Substitutions in an antibody against a SPOR domain-containing protein

The target, a SPOR domain-containing protein from a termite gut metagenome: MLGTRHTGDEVKILKISGYRVQLYAGNNSREAHNYVTTLASKVKELFPDTEVYTFFTPPRWICQAGDFSTIEEAEAMLHQLKSFLLLKDMFIVKEQINVRL

The starting Fv, with heavy (HC) and light (LC) chains each numbered sequentially: VH: QVQLQQSGAEVKKPGESLKISCKGSGYSFTDDYIGWVRQMPGKGLEWMGIIDPSDSYTRYSPSFQGQVTISADKSISTAYMQWSSLKASDTAMYYCARIGVRWERESDYYSLVLHIIWGQGTMVTVSS VL: DIQMTQSPSTLSASVGDRVTITCRASQSVGFAVAWYQQKPGKAPKLLIYQATTLQSGVPSRFSGSESGTEFTLTISSLQPDDFATYYCQQLFTATSTFGQGTKLEIK

Backbone model:
């Protein structure tokens, strides 16, 4: 068993190394914050089963999609996002991901 | 100085093929999308589709899917729109546009920057 | 597809008037909206990008604003050169869309 197991409510989460698609990394502005919120809503609409993460890591607002164990899964999501969004500079990042048990 | 230079006006008959061009200069052609827009006489602007010249990935508006072919040759910084068989209803002005939808590259910050530069348009007339 | 509902379709105004043109997106597009001016026989001219940012060389009487899914173009004091057709465009999704246009006519 890899990663750290989390137990809280009735949902159990395992944290392991994996991949996400980074959609956006903006500046510290109201516009950037609004844009990550808009991106998150759209991705959730298109892919209801995909987790979307918005967070502030100074000086940036960041939006990331998915918790993928393999780079091939992340690449598949990247291709799907490119088919729906006009945003050009999306890419795969390595992250500690959440795996629902 | 960023420019998009489109090919000249065309007068064609129904059933003929046509390929029109859009040449970019003054920027790195593969950095941004090229979008295509139709405007029928007396009508508004209609989005037709886009191409990423870096890998030739294309997306068409649903009403134009299968009706035209968008392509690019990045070695000569040129995008194309092509019809295999023109119809009278293809009579319109066709614009290409450079669409810069990317992060602004600064040392400490990234932000989305939308830069749109239009070509001068190519008038296509299809009549018997 | 995201629809951009532009209003009014025609606007009559006099030189010196303040005019406002509105586009409503059918869903959130963030700040990914552009405004254009088009005169007969000419390519559209970019006025505003990112909803509120004035394009270089565009007179300061033009301004853009955003509130949720509603976007406005305002001309604070109309000049003779401003009689044209105006379009909004959302640049959020790969299937981009334009508003239907607003023809601004001399009264």
């Amino acid at each position: 068993m890899l990663g750290t197991r989390h137990t809280g409510d009735e949902v159990k989460i395992l944290k392991i190394s994996g991949y996400r698609v980074q959609l956006y990394a903006g500046n510290n502005s109201r516009e950037a914050h609004n844009y990550v919120t808009t991106l998150a809503s759209k991705v959730k609409e298109l892919f209801p089963d995909t987790e979307v993460y918005t967070f502030f890591t100074p000086p940036r607002w960041i939006c990331q999609a998915g918790d993928f164990s393999t780079i091939e899964e992340a690449e598949a999501m990247l291709h799907q996002l490119k088919s729906f969004l006009l945003l050009k500079d999306m890419f795969i990042v390595k992250e500690q991901i959440n795996v629902r048990l | 100085q960023v420019q998009l230079q489109q090919s000249g006006a065309e007068v064609k008959k129904p059933g003929e093929s046509l390929k029109i061009s859009c040449k970019g200069s003054g920027y790195s052609f593969t950095d941004d999308y090229i979008g295509w827009v139709r405007q029928m006489p007396g009508k508004g602007l209609e989005w037709m589709g886009i191409i990423d010249p870096s890998d030739s990935y294309t997306r068409y508006s649903p009403s134009f899917q299968g009706q035209v072919t968008i392509s690019a040759d990045k070695s000569i910084s040129t995008a194309y729109m092509q019809w295999s068989s023109l119809k009278a209803s293809d009579t319109a002005m066709y614009y290409c546009a450079r669409i810069g939808v990317r992060w602004e590259r600064e040392s400490d910050y990234y932000s989305l920057v939308l830069h749109i530069i239009w070509g001068q348009g190519t008038m296509v007339t299809v009549s018997s | 597809d995201i629809q951009m509902t532009q209003s009014p379709s025609t606007l009559s105004a006099s030189v010196g008037d303040r005019v406002t043109i509105t586009c409503r997106a059918s869903q959130s597009v963030g700040f990914a909206v552009a405004w254009y001016q088009q005169k007969p026989g000419k390519a559209p001219k970019l006025l505003i990008y990112q909803a509120t940012t004035l394009q270089s060389g565009v007179p300061s009487r033009f301004s853009g604003s955003e509130s949720g899914t509603e976007f406005t173009l305002t001309i604070s004091s109309l000049q003779p050169d401003d009689f044209a057709t105006y379009y909004c465009q959302q640049l959020f999704t790969a299937t981009s869309t334009f508003g239907q246009g607003t023809k601004l006519e001399i009264k």

All structures and binding outcomes here are computed predictions, not measurements.

Q: Which direction does binding move with HC Y33R and LC S28M, V29K and F92L?

A: Sharply downward, as modelled. The pose shifts: LC Met28 loses serine's hydrogen bond to target Thr38, and LC Leu92 meets target Leu46 and Phe84 instead of the Tyr35 to Lys42 helix face. The starting design remains the current lead.

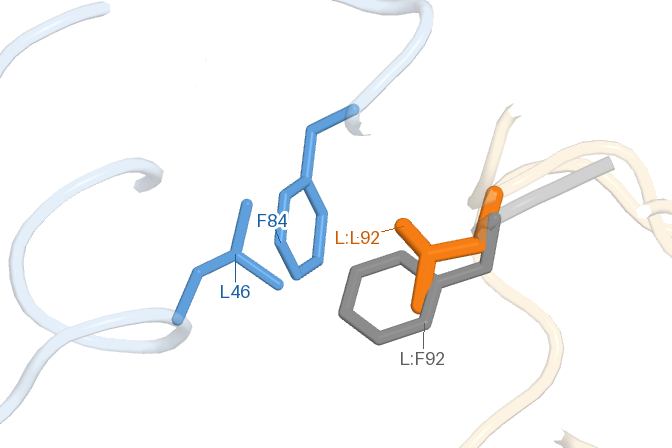
LC F92L near target Leu46 and Phe84, with the old binder overlaid on the new pose (old side chain gray, new orange, target blue). These views use one predicted model apiece and draw its polar contacts as dashes; the text counts only contacts that most of the models share.

Q: Are HC V101R and Y110H with LC V29Q and T93N expected to increase affinity?

A: No; a large decrease is expected. HC Tyr110 paired with the backbone of target Asn27 and rested on Arg60, whereas histidine, in a shifted pose, meets target Glu31 and Tyr35. LC hydrogen bonds to target Thr38 and Lys42 also disappear.

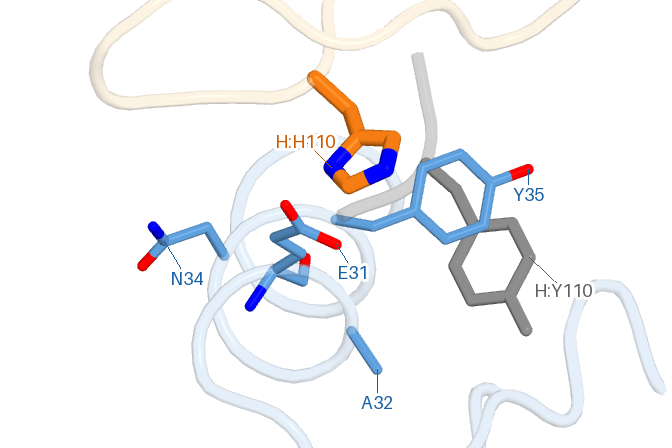
HC Y110H near target Glu31, Asn34 and Tyr35, old binder overlaid.

Q: Does the variant with HC Y33A and D52W and LC S28P and F92R bind less or more avidly?

A: Far less avidly, by prediction. The antibody docks differently. HC Trp52 cannot keep aspartate's salt bridge to target Lys88, and LC Arg92 leaves the helix, pairing with target Glu95 but approaching the like-charged Arg20.

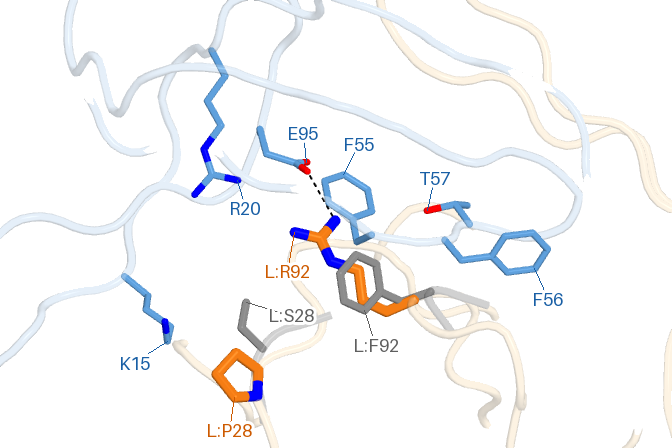
LC F92R and S28P near target Lys15, Arg20, Phe55 and Glu95, old binder overlaid.

Q: Is the HC Y33F, Y57I, W103Y and Y109S variant better, worse or the same?

A: Better in predicted binding, and it becomes the current lead. HC Tyr103 offers a hydroxyl to the backbone of target Leu23 while lying against Tyr24 and Asp89. HC Phe33 gives up a hydrogen bond but adds nonpolar contact with target Leu87. HC Ile57 reaches target His79, and HC Ser109 sheds most of tyrosine's contacts. No single substitution can take the credit.

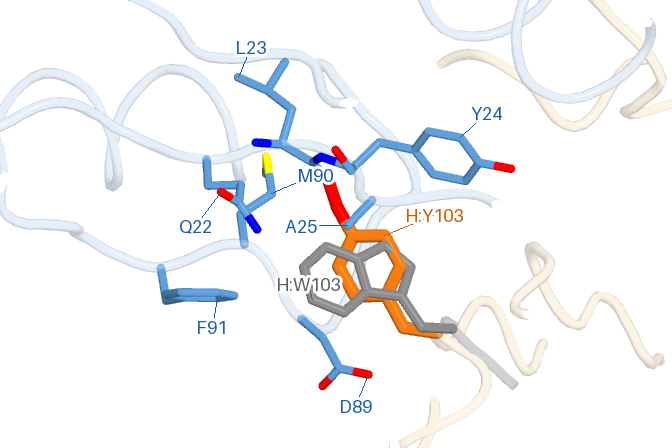
HC W103Y near target Leu23, Tyr24 and Asp89.

Q: What would you expect from HC Y103V and D108N with LC F92N and T93D?

A: Much weaker predicted binding. No reliable pose emerges, so the new contacts are unknown. Removing the HC Tyr103 hydroxyl and the LC Phe92 ring that covered the target helix is a plausible cause.

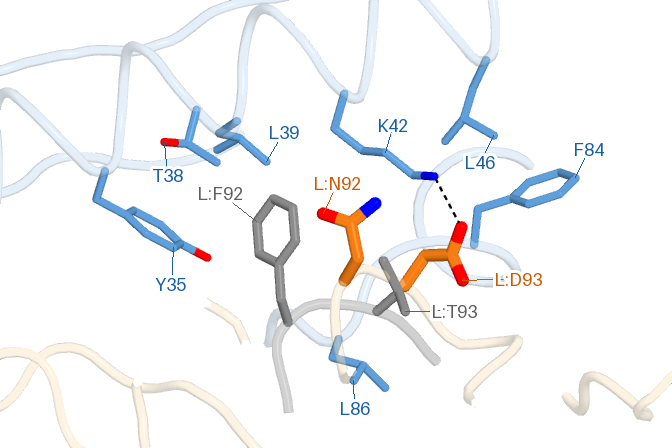
LC F92N and T93D with target Tyr35, Lys42, Phe84 and Leu86.

Q: Which way does binding move with HC D31R, I57L and Y110F and LC L91N?

A: Steeply downward, in the prediction. Polar LC Asn91 only grazes target Leu86, where leucine supplied a hydrophobic partner. HC Phe110 keeps target Arg60 but loses the backbone bond to Asn27, and HC Leu57 misses target His79.

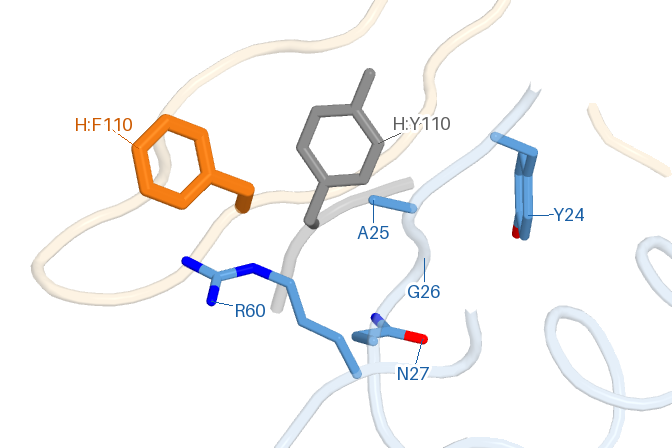
HC Y110F near target Gly26, Asn27 and Arg60.

Q: Are LC F92L and A94L expected to increase affinity?

A: Yes, an increase is expected, and both join the current lead. Alanine at LC 94 lay against only target Phe84, while leucine spans Ser83 through Leu86, plausibly burying more nonpolar surface. LC Leu92 loses target Leu39 but keeps Tyr35, Thr38, Lys42 and the backbone bond to Leu86. LC F92L also appeared in round one, a reminder that a losing combination does not condemn each member.

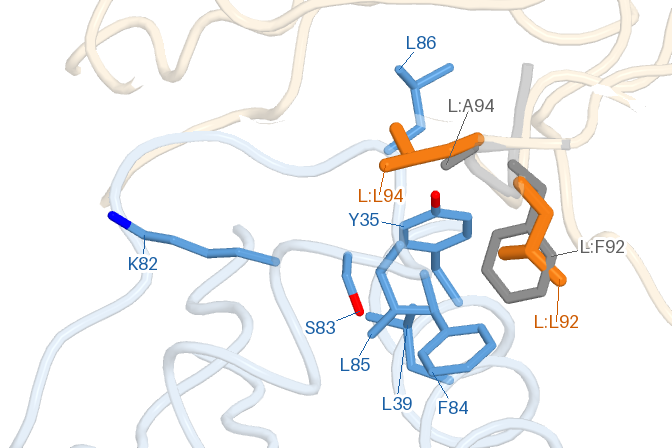
LC F92L and A94L near target Tyr35, Leu39 and Ser83 through Leu86.

Q: Do HC D108G and S111T make binding less or more avid?

A: About equally avid, as computed, so the current lead stays. Both original residues merely skim the target, and a new backbone hydrogen bond from HC Gly108 to target Arg60 brings no evident net gain.

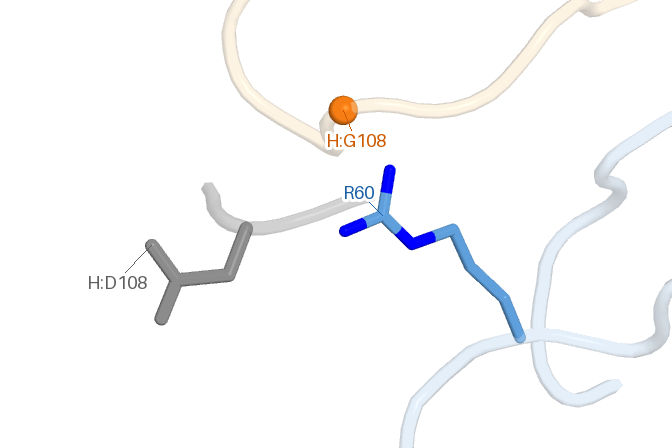
HC D108G near target Arg60, old binder overlaid.

Q: Is binding better, worse or the same with HC D31E, D32E and D108I and LC L92N?

A: Far worse by prediction, without a dependable pose. The HC aspartates were peripheral, so suspicion falls on placing a polar residue at LC 92 against the target helix, although this round does not isolate it.

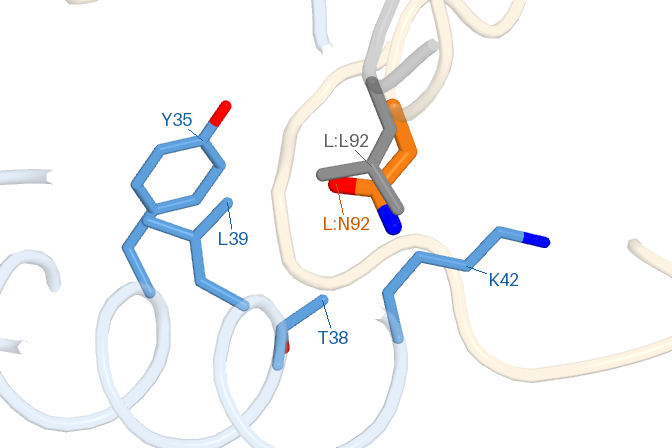
LC L92N overlaid on the earlier pose, near target Tyr35, Thr38, Leu39 and Lys42.

Q: What might HC F33Y and Y103W with LC G30A and L94A do to binding?

A: Weaken it, the prediction says. Apart from LC G30A, these restore starting residues. HC Trp103 loses the bond to target Leu23, and LC Ala94 retreats to target Phe84 alone. New hydrogen bonds from HC Tyr33 and helix contacts from LC Ala30 apparently do not compensate.

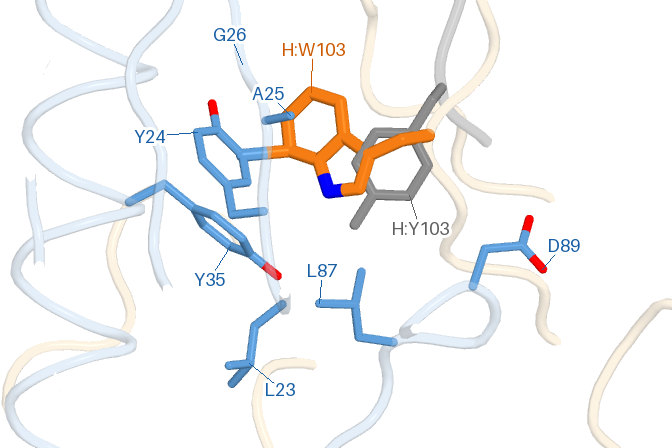
HC Y103W near target Leu23, Tyr24, Tyr35 and Asp89.

Q: Which direction does binding move with HC Y110L and LC F31D?

A: Far downward, as modelled, despite contacts gained elsewhere. LC Phe31 lay against target Glu31 and Tyr35; aspartate hardly reaches them and may be repelled by the glutamate. HC Leu110 loses the backbone pairing with target Asn27.

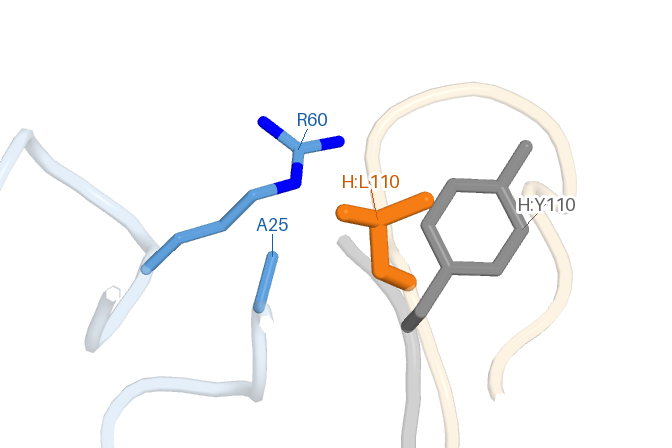
HC Y110L near target Ala25 and Arg60.

Q: Are HC I50V and S109G with LC S28R and L92S expected to raise affinity?

A: No; a large drop is expected. Small, polar LC Ser92 no longer covers target Tyr35 and Thr38, LC Arg28 forfeits the hydrogen bond to that threonine, and HC Gly109 releases target Pro59.

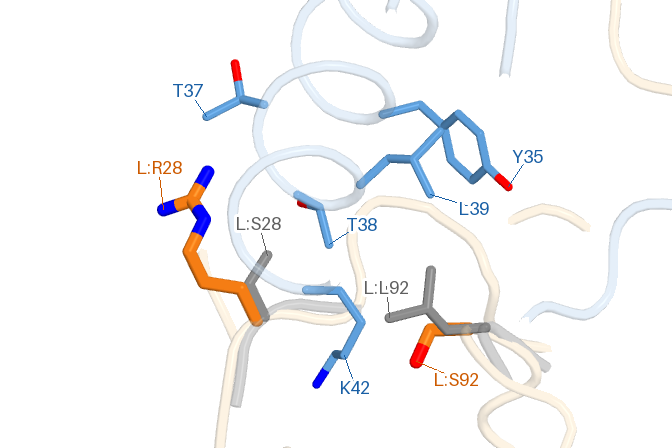
LC L92S and S28R near target Tyr35, Thr38 and Lys42.

Q: Does the HC S54R, R59W, Y103F and S109A variant bind less or more avidly?

A: Much less avidly, by prediction. HC Phe103 lacks the hydroxyl that bonded to target Leu23, and HC Trp59 loses arginine's bond to the target Ser83 backbone. HC Arg54 also puts positive charge beside target Lys88.

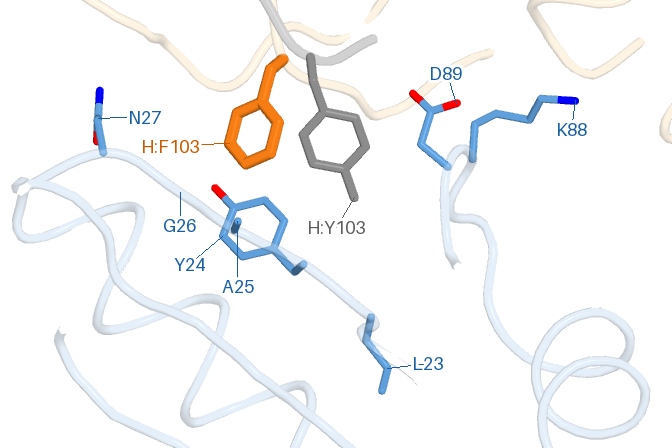
HC Y103F near target Leu23, Tyr24, Ala25 and Gly26.

Q: Is the HC E106S and D108G variant better, worse or the same?

A: About the same in computed binding, and the current lead stays. Both acidic side chains sat at the rim, near target Asn27, Pro59 and Arg60, so they probably contributed little.

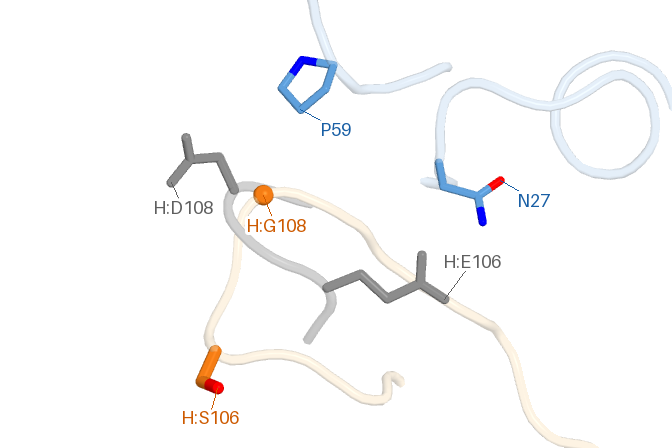
HC D108G and E106S near target Asn27 and Pro59.

Q: What would you expect from HC I57N with LC G30R, F31V and T93D?

A: Greatly weakened binding is predicted, and the pose is too uncertain to read. The cost may lie in disturbing the packing of HC Ile57 near target Lys82, LC Phe31 on target Tyr35 or LC Thr93 on target Lys42.

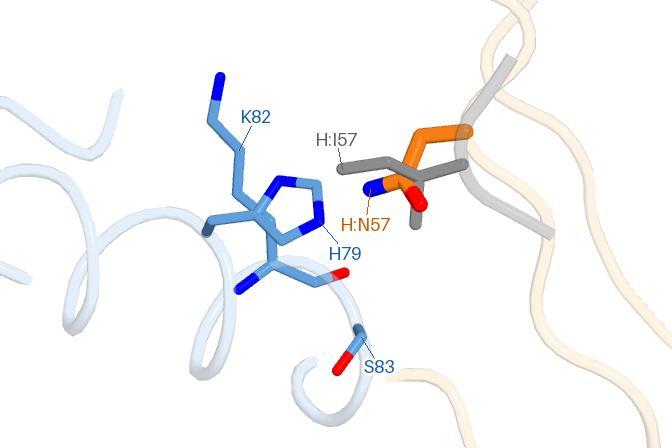
HC I57N overlaid on the earlier pose, near target His79, Lys82 and Ser83.

Q: Which way does binding move with LC S28Y and L94F?

A: Sharply downward, as computed. LC Phe94 is larger than leucine yet loses target Leu85 and Leu86, suggesting that shape matters more than bulk. LC Tyr28 touches target Thr38 without serine's hydrogen bond.

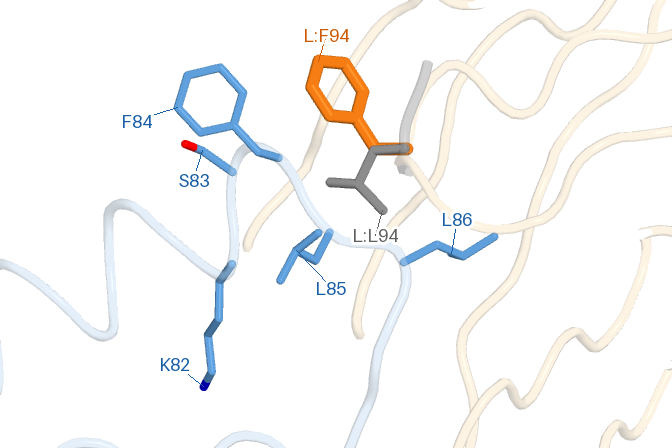
LC L94F near target Ser83 through Leu86.

Q: Are HC D31N and LC T93F expected to increase affinity?

A: No; a large decrease is expected. HC 31 stays marginal and LC Phe93 adds target Leu85, so the local contacts do not explain it. The cost may be indirect: LC Ser28 loses its bond to target Thr38, and LC Phe31 slides from target Tyr35 to Asn34.

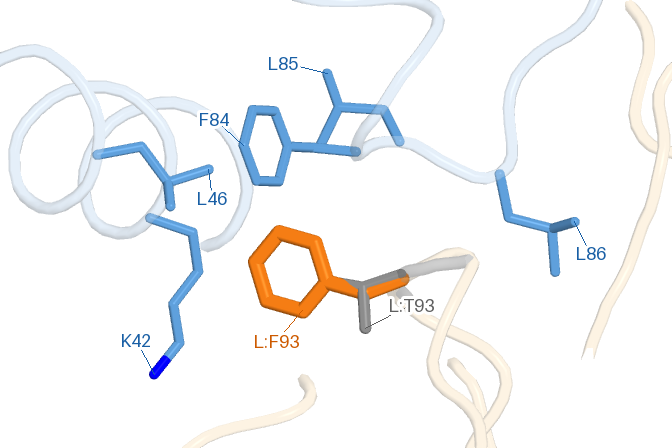
LC T93F near target Lys42, Phe84 and Leu85.

Q: Do HC V101I and LC Q27Y, V29I and F31K make binding less or more avid?

A: Far less avid, in the prediction. LC Lys31 gives up phenylalanine's packing on target Tyr35, and LC Tyr27 bonds to target Glu45 instead of Lys42. HC Ile101 trades contact with target Leu87 for a backbone bond to Lys88. With the LC Ser28 hydrogen bond also gone, a looser hold on the helix seems likely.

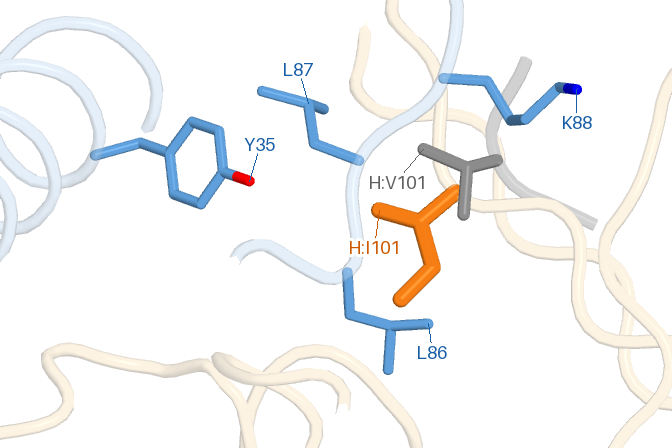
HC V101I near target Leu86, Leu87 and Lys88.

The best design comes from round seven and is predicted to bind far better than the start. It carries HC Y33F, Y57I, W103Y and Y109S with LC F92L and A94L: VH: QVQLQQSGAEVKKPGESLKISCKGSGYSFTDDFIGWVRQMPGKGLEWMGIIDPSDSITRYSPSFQGQVTISADKSISTAYMQWSSLKASDTAMYYCARIGVRYERESDSYSLVLHIIWGQGTMVTVSS VL: DIQMTQSPSTLSASVGDRVTITCRASQSVGFAVAWYQQKPGKAPKLLIYQATTLQSGVPSRFSGSESGTEFTLTISSLQPDDFATYYCQQLLTLTSTFGQGTKLEIK

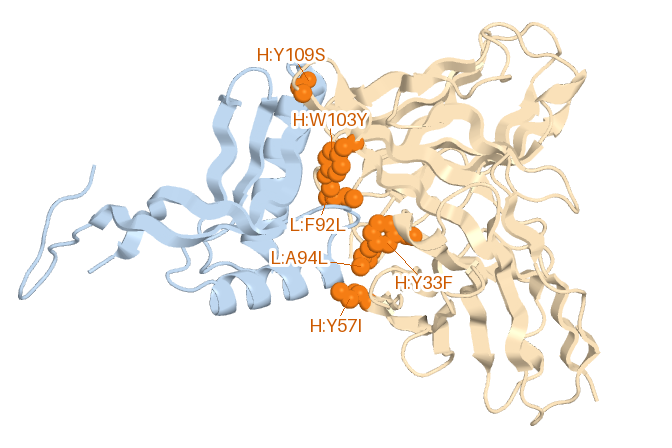
The final complex, with the target pale blue, the binder pale orange and side chains that differ from the start as orange spheres.

The predictions favor well-fitted hydrophobic cover over target Lys82 to Lys88, from HC Phe33, Ile57 and Val101 and LC Leu91 and Leu94. On the target helix around Tyr35, they favor phenylalanine at LC 31 and leucine or phenylalanine at LC 92. Among polar contacts, they favor HC Tyr103 bonding to target Leu23, HC Tyr110 pairing backbones with target Asn27, HC Arg59 bonding to target Ser83, HC Asp52 countering target Lys88, and LC Gln27 and Ser28 bonding to target Lys42 and Thr38.

They disfavor polar residues at LC 91 or 92, charge at LC 31, aromatic bulk at LC 93 or 94, and positive charge beside target Lys88, while HC 106, 108 and 111 appear tolerant of small side chains. Because every round combines substitutions, each preference remains an inference.